Side-chain replacements in a nanobody against an archaeal RidA family protein

The surface this nanobody covers is made mostly of loops, where charged side chains lie among prolines and aromatic rings. It belongs to a RidA family protein from a Candidatus Bathyarchaeota archaeon, and the sequence shown may be just one domain of that protein. All structures and effects described here are computed, and none has been confirmed by experiment.

Target sequence: MMKEAILSKKFPKSDLPFSHGFKAGNFVFTSGQVGRNPETGELAEGIEEQTKQTLKNIEIILEEAGCSKSDIIKVTVFLPDIRDYNDMNKVYGNFFNKPHPARSCVEAKLANQKYKVEIEAIAYKNS

Starting nanobody (VHH, 116 residues): EVQLQASGGGLVQAGGSLRLSCAASRSYLSFVITGWYRQAPGKQRELVASINIYGKTKYPDSVKGRFAISRDNAENTVYLQMNSLKPEDTAVYYCNTEEFYARDFWGQGTQVTVSS

Predicted structure:
């Protein structure tokens, strides 16, 4: 089974020890994404705008691997404050068409206190 | 691990200028957003300038036209040129870096005092 790191030039260069995503056979895995604009590095304000940007960043990574959001089968959502669940869900629900991916949503502290959401995704695509 | 060293503060008369420096301990600044923040006693820390990874700058209205941030990647240093200084600019000035996915780093502060 061929494995291939996904490194997108649409994101800033980094010496951090992870790839934007990884492809293994028909599966594509993204790293956890946050609500920063990849063109400026700036963090969006508030849970709704951070969720929107986070999902857009996942889409950029998947497109680098030849996938689209319709190929997503599993999503994990991390919220530092579970009270943001409904506001996150509003944006999340507008992003996906039915049928929706499988999902976990949990409360967890994130790598930066300014992040209000982090999302990772698994995609599957028969060539 | 990166370390940030801010310097260049001091006492200056109103209308004067100062240039602050923020030196990084390794080649790093082209991968991060770098910002200058200030904090006066009893006040919240506020952003006064930022420069993104592509060199685009942002300033709040309170300093726009008077302050200029720049980056020298060869010297591993970000600068803040502060002109037309006012007593209201008196504060401890801090530099920071923001990585896309993870941690921020903060320098030690440097005092700027603007006398009337």

Numbering runs sequentially along each chain and follows no antibody scheme. Every replacement is in the binder, and each step is made on, and compared with, the best design so far.

Step 1. With I33T + D104Y, computed binding goes down sharply, and neither replacement is kept. In the starting design, I33 in CDR1 rests against target G41 and E42, while D104 in CDR3 hydrogen-bonds to target N112 and forms a salt bridge with target K114. Threonine offers less nonpolar surface and tyrosine has no negative charge, so either could be costly. The variant cannot be placed reliably on the target, leaving its contacts unknown.

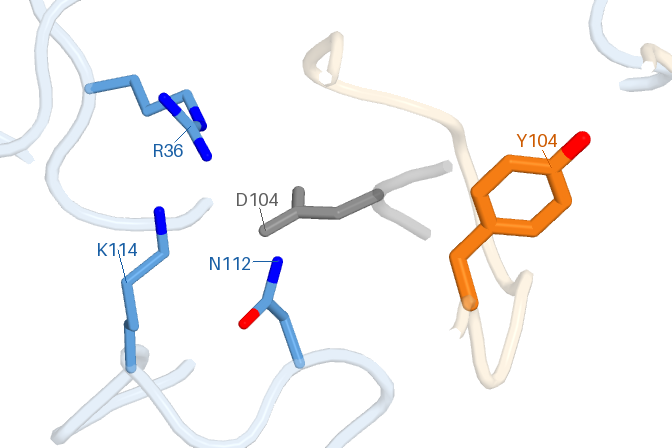
D104Y is laid onto the earlier design's pose near target R36, N112 and K114, with the old side chain gray, the new one orange and target residues blue. Dashes in these pictures mark polar contacts in a single prediction; the text follows the consensus of the predictions, so the two can differ.

Step 2. S30L, in CDR1, is predicted to improve binding and carries forward. The serine has no consistent contact, and the leucine only brushes target K13, S14 and D15. More changes nearby: binder V32 settles against target P12, R36 and G41, while binder F31, E99 and F100 lose touch with target K13, L16 and G41, respectively. The benefit may come from how the loop sits more than from the leucine's own contacts.

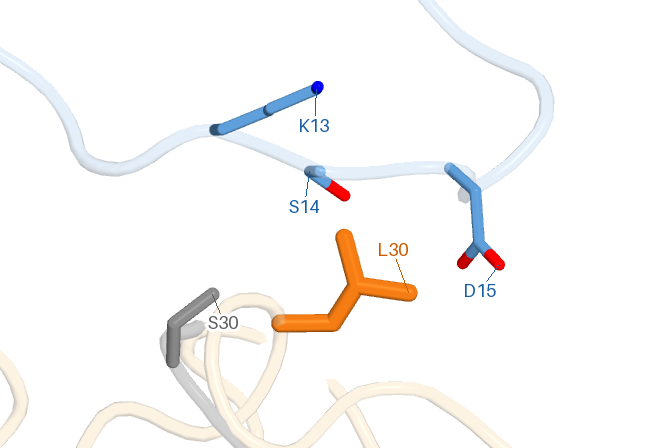
S30L is shown beside target K13, S14 and D15, with the old binder laid onto the new pose.

Step 3. I53L leaves predicted binding about the same, so isoleucine stays. This CDR2 residue goes from grazing target P12 to resting against it. The side chains are equal in size and similarly hydrophobic, which probably makes either adequate beside the proline ring.

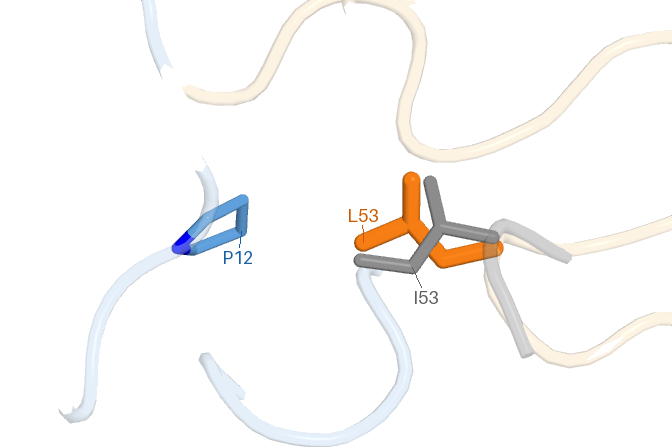
I53L is shown next to target P12.

Step 4. Predicted binding is far weaker with F100L, which is dropped. Binder F100, in CDR3, nestles among target F11, P12, R36, N37 and P38, and its backbone hydrogen-bonds to target R36 and Y115. With leucine, no dependable pose emerges. Since this is a lone replacement, hydrophobic character is evidently not enough here; a shorter, branched side chain may fail to span the site.

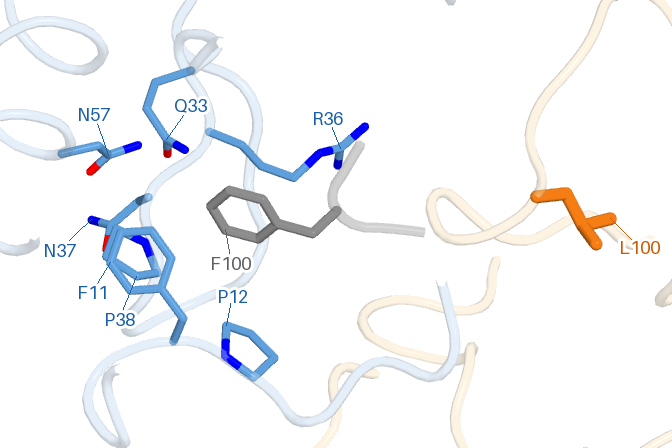
F100L is laid onto the earlier design's pose among target F11, P12, Q33, R36, N37, P38 and N57.

Step 5. L30R + Y101W is predicted to diminish binding and is set aside. In CDR3, Y101 lies against target L16, F18 and Q33. Tryptophan retains the hydrogen bond to target Q33 and spreads to target F11, S14 and H20, but loses a backbone hydrogen bond to target Y115. Meanwhile R30 finds no steady partner, binder V32 leaves target P12 and R36, and binder R26 loses its salt bridge with target D15. The disturbance in CDR1 may outweigh the larger ring's reach, though either replacement could cause it.

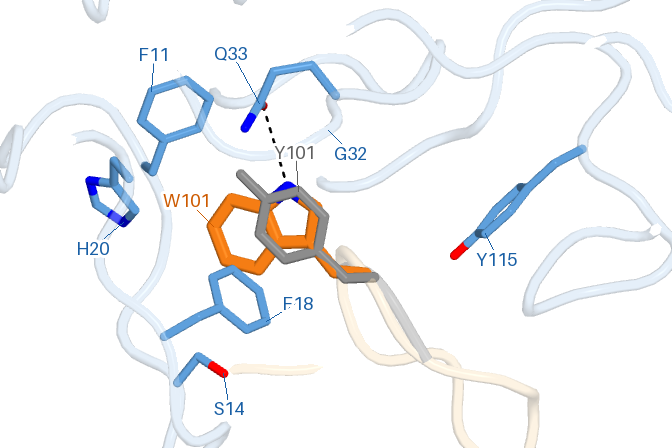
Y101W is shown with target F11, S14, F18, H20, G32, Q33 and Y115.

Step 6. Computed binding goes up with Y54K + A102G, and both join the best design so far. In CDR2, lysine lies against target E39 as tyrosine did, now with a complementary charge. In CDR3, glycine keeps alanine's backbone hydrogen bonds to target N112 and Y115. Binder N52 gains a hydrogen bond to target E42, and binder I53 meets target T40 through both packing and a backbone-to-backbone hydrogen bond, although binder Y101 loses its bond to target Y115. Closer seating of CDR2 plausibly explains the gain, but neither replacement can be credited alone.

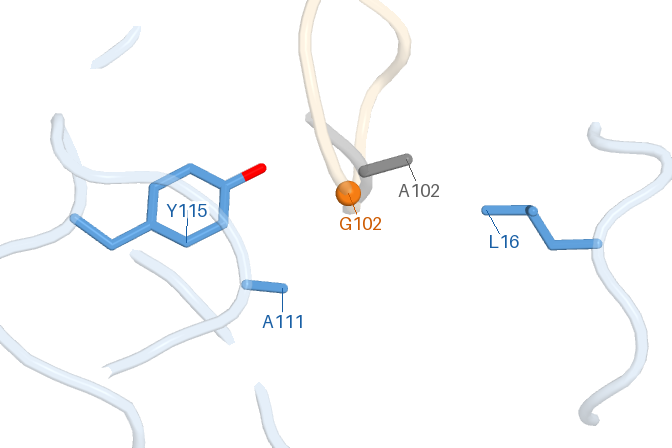
A102G is shown near target L16, A111 and Y115.

Step 7. N52R + F100T is predicted to impair binding severely and is discarded. Arginine turns the CDR2 hydrogen bond with target E42 into a salt bridge, and binder K54 forms one with target E39. However, T100 keeps only the backbone bond to target R36, giving up all of phenylalanine's packing, and binder I53 comes away from target P12 and T40. The added charge pairs apparently cannot make up for the lost fit.

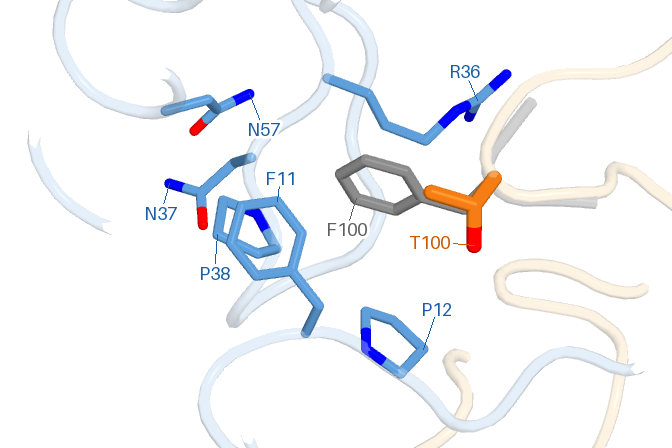
F100T is shown among target F11, P12, R36, N37, P38 and N57.

Step 8. Predicted binding is much weaker after E98D + G102P, so neither CDR3 replacement stays. Binder E98 bridges the positive charges of target R36 and K114, and G102 hydrogen-bonds through its backbone to target N112 and Y115. The variant has no trustworthy pose, so only chemistry suggests reasons: aspartate keeps the charge but has less reach, while proline lacks a backbone NH and restricts the loop's shape.

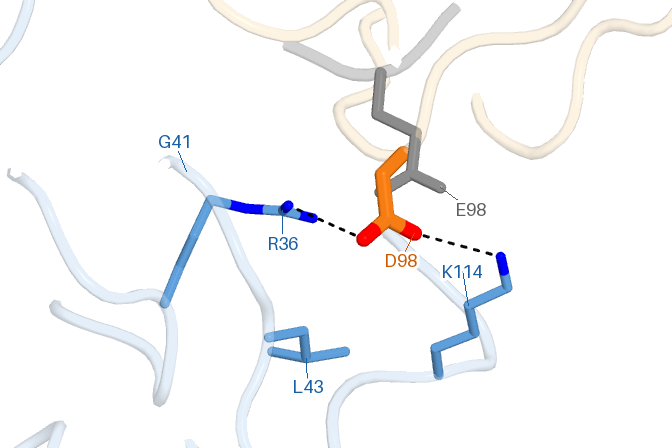
E98D is shown with target R36, G41, L43 and K114.

Step 9. R26N makes no appreciable difference to computed binding and is not adopted. The CDR1 arginine's salt bridge with target D15 disappears, asparagine finds no lasting contact, and binder Y101 regains its backbone bond to target Y115. Either the salt bridge is worth little, as is common for exposed ones, or the regained bond offsets it.

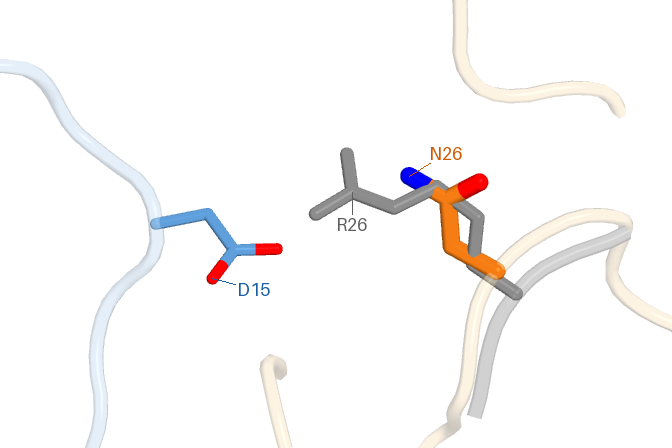
R26N is shown near target D15.

Step 10. E99Q + F100M is predicted to boost binding, and the pair carries forward. Binder E99 sits close to target D15, negative beside negative; glutamine removes that charge and keeps the backbone bond to target R36. Methionine preserves phenylalanine's packing with target F11, P12, R36 and P38, and its backbone bond, losing only target N37. Relief of repulsion is a reasonable explanation, and a long, flexible methionine may fit where leucine could not, but their separate contributions are unknown.

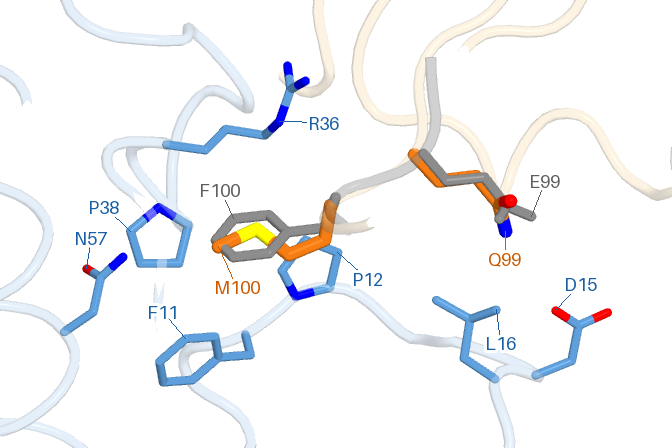
E99Q + F100M is shown with target F11, P12, D15, L16, R36, P38 and N57.

Step 11. With Y101L + G102D, computed binding goes down, and the best design so far stands. Leucine still touches target F18 and Q33 and adds target V34, but it leaves target L16 and cannot replace tyrosine's hydrogen bond to target Q33. Aspartate retains the backbone bonds at binder position 102 while placing a charge against nonpolar target L16. Both changes could plausibly contribute.

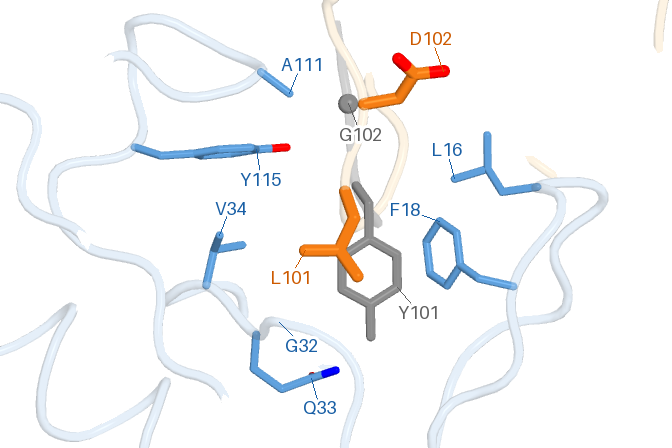
Y101L + G102D is shown with target L16, F18, G32, Q33, V34, A111 and Y115.

Step 12. I33Y + I53L gives weaker predicted binding and is not kept. Tyrosine loses isoleucine's contact with target G41 and E42 and gains nothing steady. L53 holds on to target P12 and T40, backbone bond included, but loses target G41. The neutral result for I53L in step 3 points toward the tyrosine, although CDR2 has gained contacts since then.

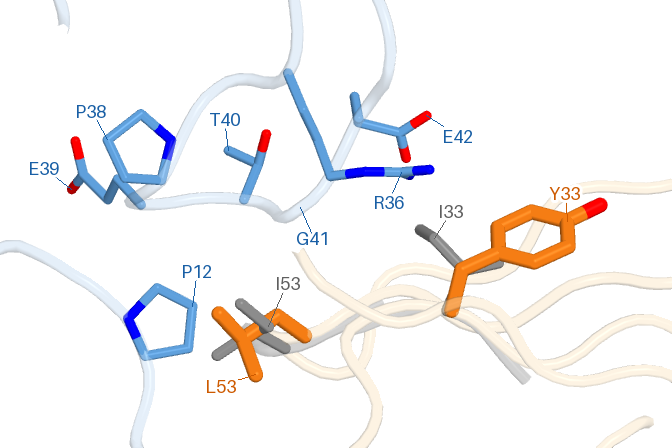
I33Y + I53L is shown with target P12, R36 and P38 through E42.

Step 13. L30Q + M100D is predicted to impair binding, so both are dropped. Aspartate forms a salt bridge with target R36 and a backbone bond to target Y115, but surrenders methionine's packing. Glutamine loses the contact L30 now has with target S14, and binder V32 leaves target P12, R36 and G41. New contacts from binder F31 to target K13 and binder N52 to target T40 and E42 do not compensate. Lost nonpolar contact in CDR1 and CDR3 is the likely cost.

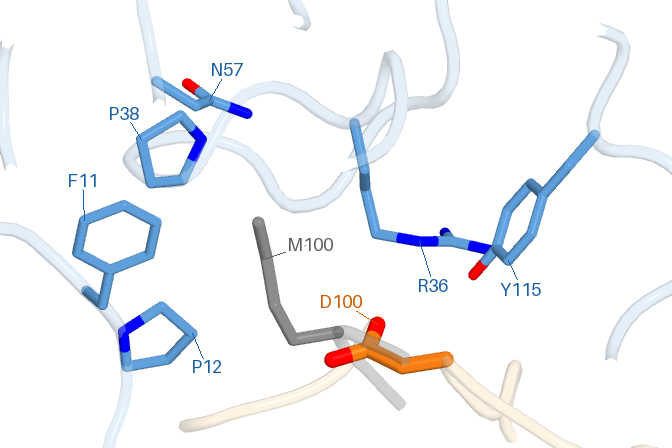
M100D is shown among target F11, P12, R36, P38, N57 and Y115.

Step 14. Computed binding goes down steeply with I33F + N52S, which is discarded. Like tyrosine before it, F33 makes no steady contact. Serine loses asparagine's hydrogen bond to target E42 and only skims target T40, and binder I53 detaches from target P12 and T40. Binder E98 and Y101 gain packing with target R36 and F11, respectively, but the weakened hold on the target loop around G41 appears to matter more.

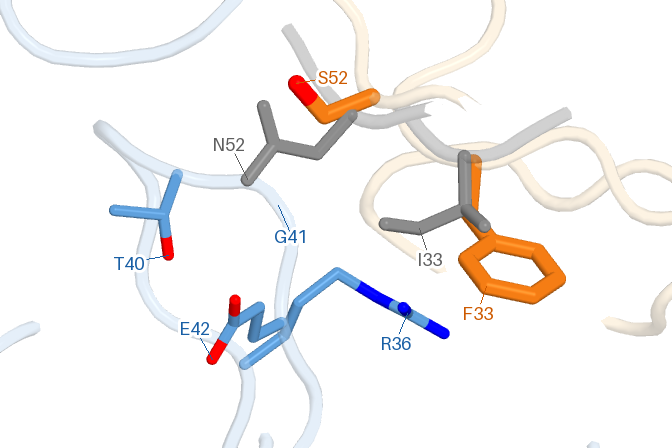
I33F + N52S is shown beside target R36, T40, G41 and E42.

Step 15. Predicted binding is essentially unchanged by R103P, and arginine remains. Both side chains make only glancing contact with target A111 and N112. This CDR3 position seems to contribute little directly, and its backbone tolerates proline.

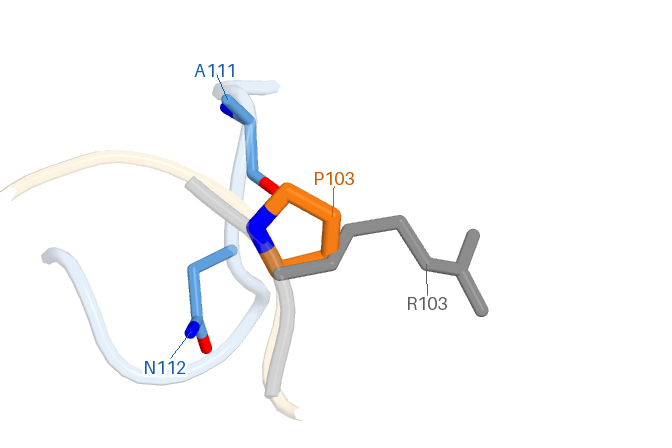
R103P is shown near target A111 and N112.

Step 16. I53E + K54H is predicted to diminish binding and goes no further. Glutamate keeps the contact with target P12 but loses target T40 and G41, including the backbone bond. Histidine trades the salt bridge K54 now makes with target E39 for a hydrogen bond to that residue's backbone, and binder N52 switches from target E42 to the backbone of target T40. Adding negative charge and removing positive charge probably suits this acidic loop poorly.

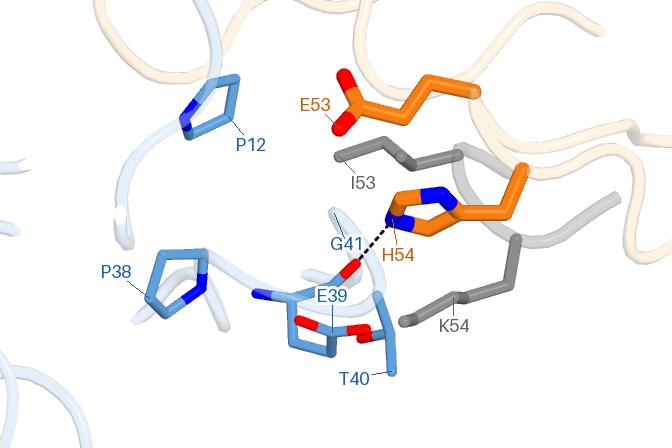
I53E + K54H is shown with target P12 and P38 through G41.

Step 17. I33T + D104L makes predicted binding far weaker, and neither is retained. Threonine only grazes target R36 and G41. Leucine lies against target K114 but can make neither aspartate's salt bridge with it nor the hydrogen bond to target N112. Neighboring CDR3 contacts rearrange, with binder G102 losing target N112, Q99 moving from target R36 to D15, and Y101 trading target L16 for F11 and Y115. This echoes step 1, but both steps include I33T, so the aspartate's role is not isolated.

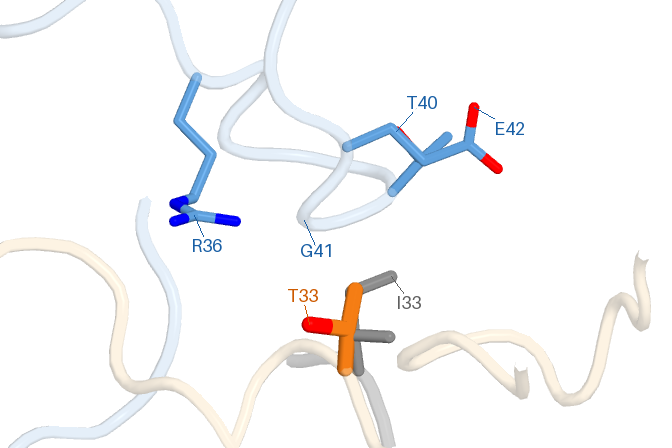
I33T is shown beside target R36, T40, G41 and E42.

The best design overall is the one from step 10, carrying S30L + Y54K + E99Q + F100M + A102G. Its predicted binding is far stronger than that of the starting nanobody, and its interface is modelled with confidence.

Final sequence: EVQLQASGGGLVQAGGSLRLSCAASRSYLLFVITGWYRQAPGKQRELVASINIKGKTKYPDSVKGRFAISRDNAENTVYLQMNSLKPEDTAVYYCNTEQMYGRDFWGQGTQVTVSS

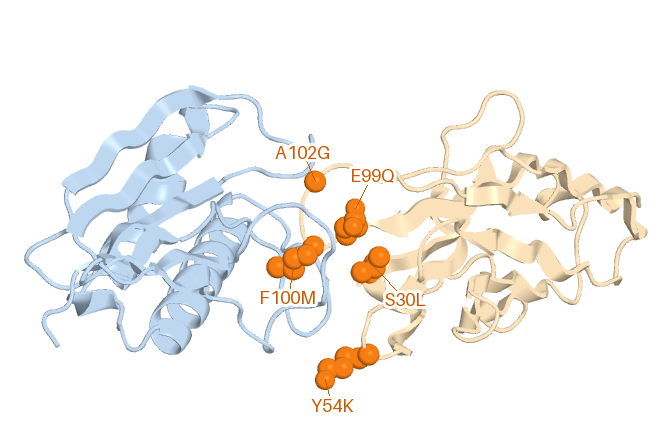
The final complex shows the target in pale blue, the binder in pale orange and the side chains that differ from the start as orange spheres.

For this target, the predictions favor a CDR3 that combines nonpolar fit with well-placed acids. Binder position 100 does best with methionine or phenylalanine against target F11, P12, R36 and P38. Glutamate at 98 and aspartate at 104 match the basic patch of target R36 and K114, while neutral glutamine at 99 avoids repulsion from target D15. Tyrosine at 101 supplies a ring for target L16 and F18 and a hydrogen bond to target Q33, and a small residue at 102 lets the backbone meet target N112 and Y115.

Around the acidic target loop from E39 to E42, the favored binder residues are isoleucine at 33, asparagine at 52, an aliphatic side chain at 53 and lysine at 54, with the unvaried K58 pairing with target E42. Leucine at 30 seems to help seat binder V32, whereas binder positions 26 and 103 each tolerate the replacement tried.

The predictions discourage shorter side chains at binder position 100, rings or threonine at 33, an acid at 53, loss of the acid at 104, and trading close packing for a new salt bridge. Of these warnings, only the one against leucine at 100 rests on a lone replacement; the rest are inferred from pairs.